How do you grip a surface where acidic and basic side chains crowd around exposed hydrophobic ones? Every charge a binder brings has both partners and rivals nearby, and every polar group it buries has to give up water. That is the problem posed by the ribonuclease VapC from Mycobacteriaceae, approached here with a nanobody. All structures and outcomes are computed predictions, untested by experiment.

Target sequence: MRCVDVNVLVYAHRADMPEHQAYRGLLEDLANAEEPLGLPDAVCSGFLRVMTNRRVFSVPSPAGEVWQAIDSLLTAPAVMRLRAGERHWSLFRRLVDEAGVTGNDIADAYLAAYAVENNATWLSADRGFSRFRGLRYRHPLD

Starting nanobody: QVQLQESGGGLVQPGGSLRLSCAASGTLRTMLLLGWYRQAPGKERELVASISIVENTEYAESVEGRFTISRDNVKNTLYLQMNSLKPEDTAMYYCRDEIKGSWGQGTQVTVSS

Predicted complex (target, then binder):
Amino acid sequence: MRCVDVNVLVYAHRADMPEHQAYRGLLEDLANAEEPLGLPDAVCSGFLRVMTNRRVFSVPSPAGEVWQAIDSLLTAPAVMRLRAGERHWSLFRRLVDEAGVTGNDIADAYLAAYAVENNATWLSADRGFSRFRGLRYRHPLD
Amino acid sequence: QVQLQESGGGLVQPGGSLRLSCAASGTLRTMLLLGWYRQAPGKERELVASISIVENTEYAESVEGRFTISRDNVKNTLYLQMNSLKPEDTAMYYCRDEIKGSWGQGTQVTVSS
């Protein structure tokens, strides 16, 4: 299984983002592959938050369009929603403690716990995820 | 751990210029929205300027036309070019990752004759 971070979805869905075409092609390949693509609920929440943010984008995406993008992804045969399972909370706590993350960096451990719980490769443009022991992190374009 | 480090502050005469830098140290990160803030003695911290990863910018009315925010996504460095400095610009200047809420430690800018 592979999981994608918020930034992968944002790059793939905004033409004004750096490397948009590369991320669009990657996401299309992941969604149509034989290997499952996990889409965590918290990643969907973050995707909505960033896409609708007028400080990030001068013409933000309407929330309805972002929901349609999520719904379209979920129709692809490889794509499945991920919810926090029974082990997510204890994995989250372990990742926080072992990496020594604090403040807003705690949110990264919360997302990483989805990938660890599902034995997934975590795809993120944020190389800071390499700090988490037991996380199979890769940069999406490497 | 990414830490924010400001530099380029100092003492300058009215009408002078300074360029502030904010470097992210440690692990490189994608920074979607970055800002410069300032706090003068006895005043609340205020937004001076912000810039997104797609170079969407905002400026405080008091600095528009005099200050320019920019970013180098390769070096992961934020800049504030400050021209036509006034005594009212005297403050501690901070950079911030607006999404993570992380602050730098600040650099002092003093404008006096």

Residues are numbered sequentially along each chain, without an antibody numbering scheme. Each mutant is made from and compared with the template, the best design so far.

Arg29→Glu, in CDR1, appears to improve binding and gives us a new template. The arginine forms salt bridges with the target's Asp105, Asp108 and Asp126, but also lies near its Arg131. Glutamate gives all this up and hydrogen-bonds to the target's Tyr11 through its backbone. These contacts alone don't explain the gain.

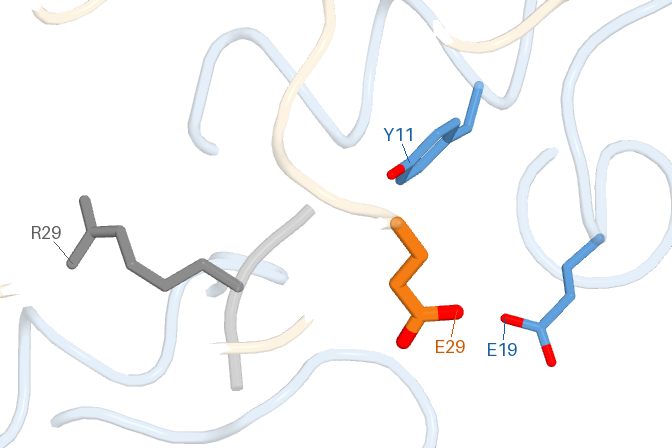
Arg29→Glu near the target's Tyr11 and Glu19, with the old binder laid onto the new pose (old side chain gray, new orange, target residues blue). Each close-up shows one of several predicted models, with close polar atoms joined by dashes; a bond that most other predictions lack is treated as absent in the text.

The model suggests that Thr30→Ser with Leu32→Phe leaves affinity higher than before, and both are kept. Ser30 rests against the target's Ala125 and Asp126, as threonine does. Where Leu32 touches the target's Val50, the broader phenyl ring also reaches Asn7, Val10, Met17 and Val56. Filling this largely hydrophobic patch is a plausible cause, though neither mutation is tested alone.

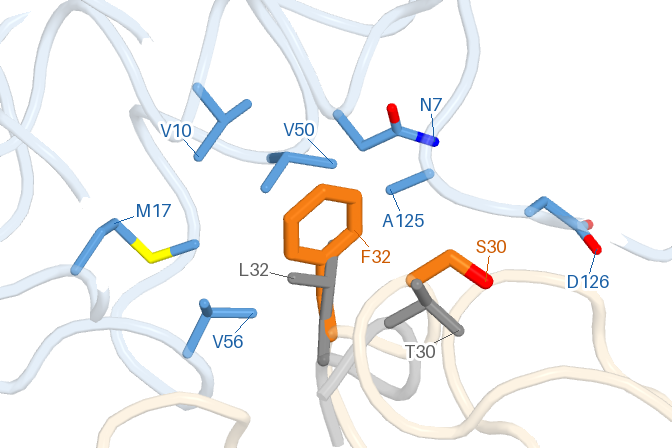
Leu32→Phe and Thr30→Ser with the target's Asn7, Val10, Met17, Val50, Val56, Ala125 and Asp126.

In this binder, Glu55→Gly with Lys100→His reduces predicted binding, so the template stands. The binder's position 55 has no steady contact either way. In CDR3, His100 keeps a backbone hydrogen bond to the target's Asn104 but loses lysine's salt bridges to Asp105 and Asp108. Histidine is shorter and mostly neutral, and here nothing seems to replace those links.

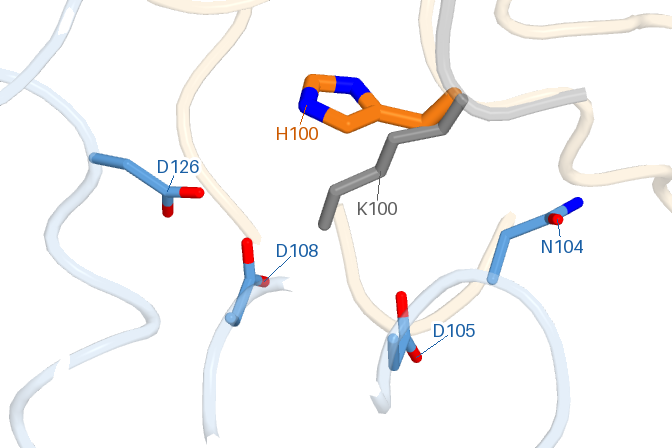
Lys100→His beside the target's Asn104, Asp105, Asp108 and Asp126.

Val54→Leu with Glu98→Tyr appears to impair binding severely, and both are dropped. In the template, Val54 of CDR2 nestles against the target's Asp16, Met17 and Phe57, while Glu98 pairs with its Arg55. Tyrosine cannot make that salt bridge, but the model finds no reliable pose, so the cause is uncertain.

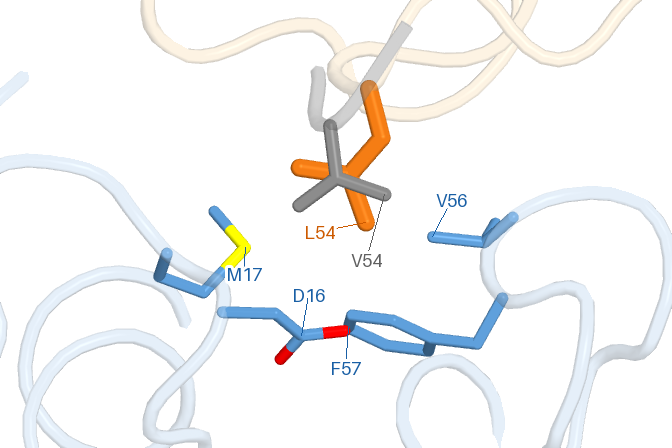
Val54→Leu with the target's Asp16, Met17, Val56 and Phe57.

The model suggests that Val54→Leu with Ile99→Met leaves affinity lower than before, and neither is kept. Leu54 touches the same residues as valine, and Met99 retains a backbone hydrogen bond to the target's Arg49 while reaching Val50. However, the binder's Asn56 loses its hydrogen bonds to the backbone of the target's Arg54 and Arg55, and its contact with Ser58. The longer leucine may nudge CDR2 out of place.

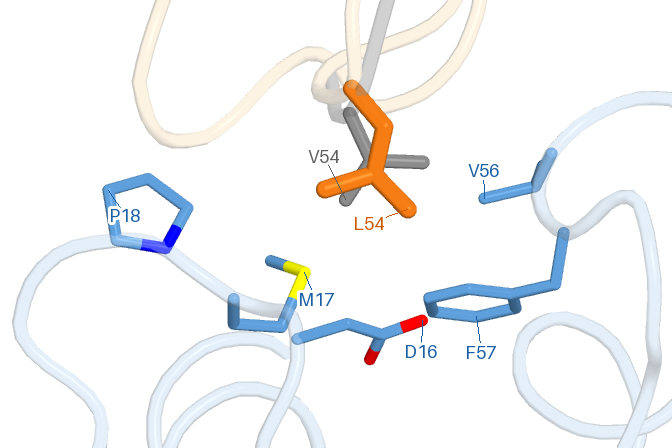
Val54→Leu among the target's Asp16, Met17, Pro18, Val56 and Phe57.

Ser50→Phe with Asn56→Leu reduces predicted binding, leaving the template unchanged. Phe50 leans on the target's Arg55, which serine only grazes, and the binder's Glu98 loses its salt bridge to that arginine. Leu56 lies against the target's Phe57 and Ser58 but has no amide to bond with the backbone. The added packing seems poor payment for these polar links.

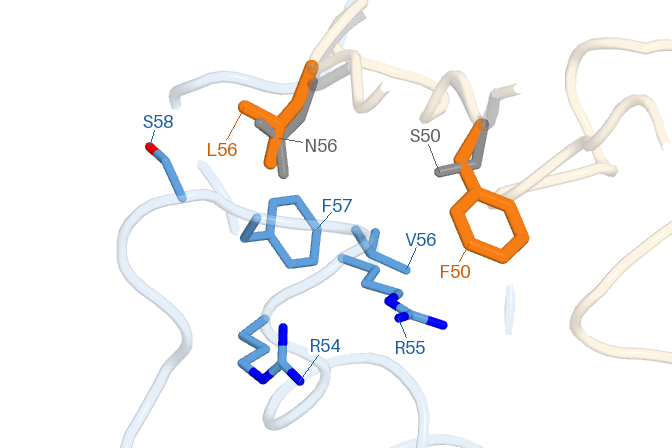
Asn56→Leu and Ser50→Phe along the target's loop from Arg54 to Ser58.

Phe32→Arg with Lys100→Val appears to impair binding badly, and the mutant is discarded. No dependable pose emerges. A charge replaces the ring in the hydrophobic patch, and valine cannot pair with the target's Asp105 and Asp108, so either mutation could be responsible.

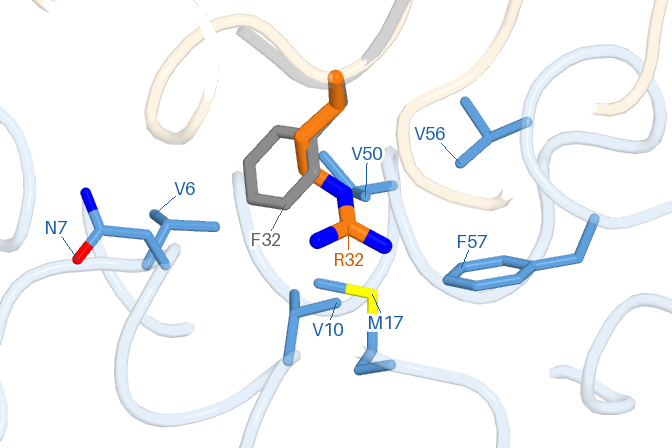
Phe32→Arg laid onto the template's pose, near the target's Asn7, Val10, Met17, Val50 and Val56.

The model suggests that Glu55→Gly, Ile99→Leu and Lys100→His together leave affinity higher than before, and this becomes the template. Leu99 trades isoleucine's backbone bond to the target's Arg49 for packing against Val50. His100 now sits against the target's Asn104 and Asp105 and hydrogen-bonds to Asp105 and Asp108, while Gly55 still makes no steady contact. In CDR1, Glu29 gains contact with the target's His139, and Phe32 exchanges Val56 for Tyr11.

The other two mutations fared worse without Ile99→Leu, so leucine makes the difference in this setting. It may seat CDR3 so that histidine can reach the aspartates.

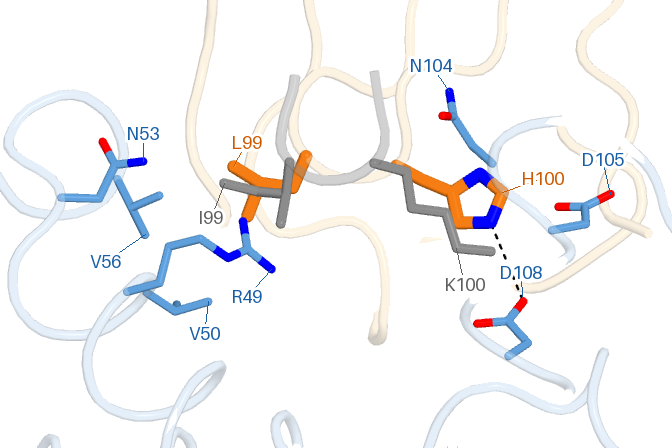
Lys100→His and Ile99→Leu with the target's Arg49, Val50, Asn104, Asp105 and Asp108.

In this binder, Glu29→Leu sharply reduces predicted binding and is rejected. Although it lies near the target's like-charged Glu19, Glu29 hydrogen-bonds to His139, touches Ala125 and keeps its backbone bond to Tyr11. With leucine, the model cannot place the binder confidently. This mutation is made alone, which suggests that the spot needs a polar side chain.

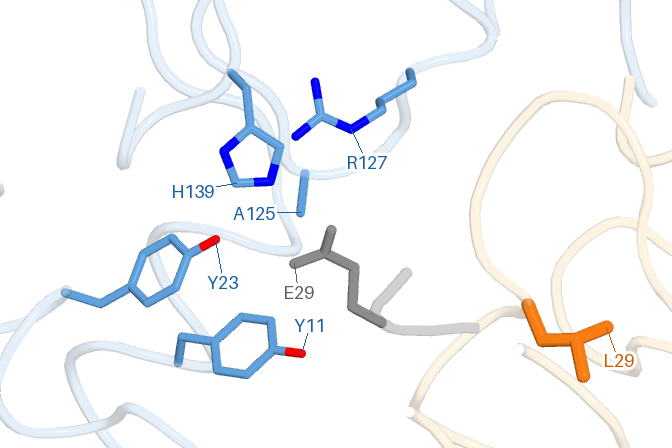
Glu29→Leu laid onto the template's pose, near the target's Tyr11, Tyr23, Ala125, Arg127 and His139.

Leu33→Ile with Asn56→Asp appears to impair binding greatly, so the template stays. Ile33 touches the target's Arg55 and Val56, just as leucine does. Asp56 hydrogen-bonds to the target's Ser58 but loses the backbone bonds to Arg54 and Arg55. That may be the larger cost, since asparagine can donate hydrogen bonds to backbone carbonyls and a carboxylate cannot.

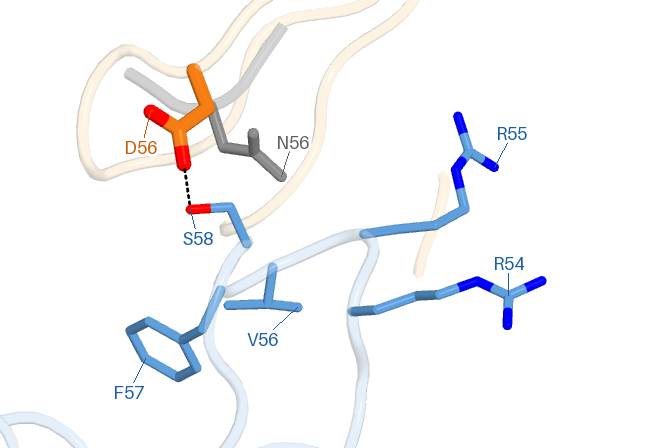
Asn56→Asp beside the target's Arg54, Arg55, Val56, Phe57 and Ser58.

The model suggests that Val54→Leu with His100→Lys leaves affinity lower than before, and neither is adopted. Lys100 forms salt bridges with the target's Asp105, Asp108 and Asp126, but approaches Arg131 and loses the backbone bond to Asn104. Leu54 keeps valine's contacts, yet the binder's Asn56 again loses its hydrogen bonds, strengthening the suspicion that leucine disturbs CDR2.

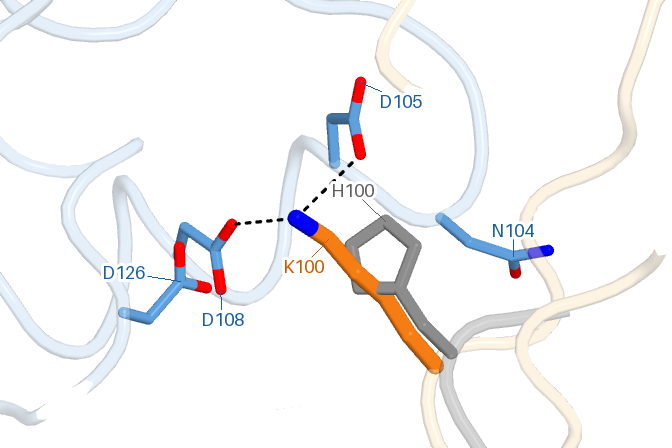
His100→Lys with the target's Asn104, Asp105, Asp108 and Asp126.

Combining Ser50→Thr, Asn56→Lys and Leu99→Ile reduces predicted binding steeply, and all are dropped. Thr50, like serine, only brushes the target's Arg55. Lys56 still touches the target's Ser58 but loses the backbone bonds, bringing positive charge to an arginine-rich loop. Ile99 lets go of the target's Val50, and the binder's Glu58 no longer pairs with Arg55. The damage may well be shared.

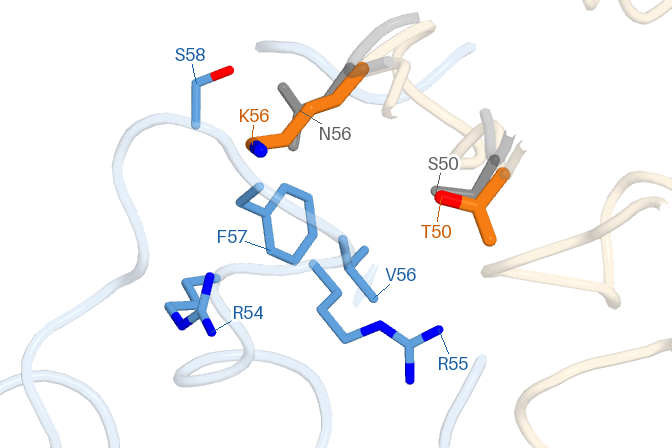
Asn56→Lys and Ser50→Thr along the target's loop from Arg54 to Ser58.

Phe32→Leu, Ile53→Val and Val54→Arg together appear to impair binding severely, and the template holds. In the template, all these positions touch the target's Met17, with Ile53 also reaching Pro18. Shrinking two side chains and charging the third probably spoils that hydrophobic cluster, though there is no trustworthy pose to confirm it.

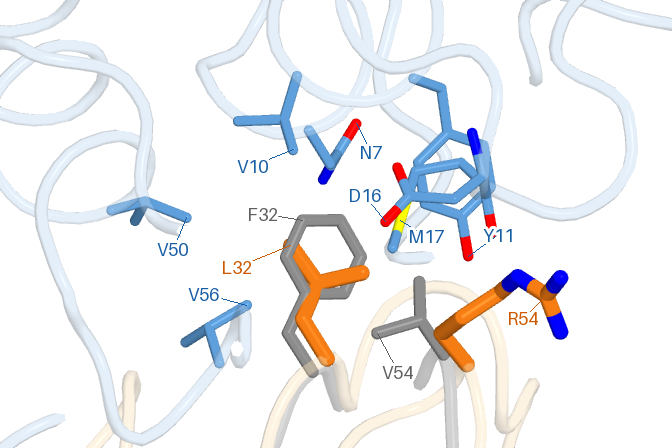
Phe32→Leu and Val54→Arg with the target's Asn7, Val10, Tyr11, Asp16, Met17, Val50 and Val56.

The model suggests that Val54→Tyr, Asn56→Thr and Ser102→Asn leave affinity far lower than before, so none is retained. The pose is again uncertain. Ser102 hardly meets the target's Asn104, so suspicion falls on CDR2, where tyrosine may be too bulky and threonine too short to replace asparagine's bonds.

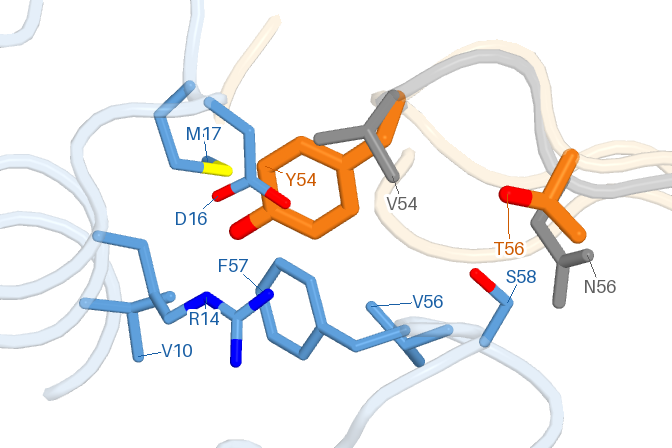
Val54→Tyr and Asn56→Thr laid onto the template's pose, near the target's Asp16, Met17, Val56, Phe57 and Ser58.

In this binder, Glu58→Asp with Leu99→Ile and His100→Lys reduces predicted binding, and the template remains. The shorter Asp58 loses the salt bridge to the target's Arg55, and Ile99 again gives up Val50. Lys100 pairs with the target's Asp105, Asp108 and Asp126 but sits near Arg131, and those bridges apparently fail to offset the losses.

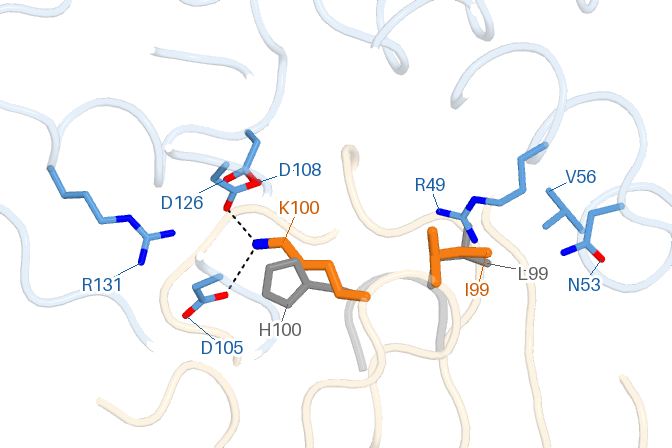
His100→Lys and Leu99→Ile with the target's Arg49, Asn53, Val56, Asp105, Asp108, Asp126 and Arg131.

The best design overall carries Arg29→Glu, Thr30→Ser, Leu32→Phe, Glu55→Gly, Ile99→Leu and Lys100→His. It is predicted to bind far better than the starting nanobody, with a confidently modelled interface.

Final sequence: QVQLQESGGGLVQPGGSLRLSCAASGTLESMFLLGWYRQAPGKERELVASISIVGNTEYAESVEGRFTISRDNVKNTLYLQMNSLKPEDTAMYYCRDELHGSWGQGTQVTVSS

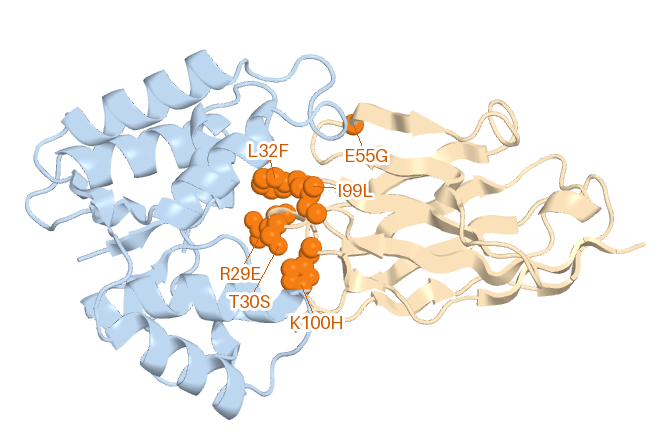
The final complex, with the target pale blue, the binder pale orange and side chains that differ from the start as orange spheres.

So what does VapC want? The predictions favor a fitted hydrophobic center: an aromatic ring at binder position 32 against the target's Val10, Tyr11, Met17 and Val50, Ile53 and a compact Val54 around Met17, and Leu99 against Val50. Around it they favor well-placed polar groups. The binder's Glu29 bonds to the target's His139, its Asn56 to the backbone of Arg54 and Arg55, and its Glu58 and Glu98 to the side chain of Arg55. Position 100 suits a hydrogen-bond donor for the target's Asp105 and Asp108, with histidine favored only alongside Leu99.

The clearest thing to avoid is leucine at binder position 29. Mutants that enlarge position 54, replace Asn56 or put a charge at 32 also score worse, though always with other mutations present. Nor do the predictions reward simply collecting salt bridges with the target's aspartates, since the best design makes none there.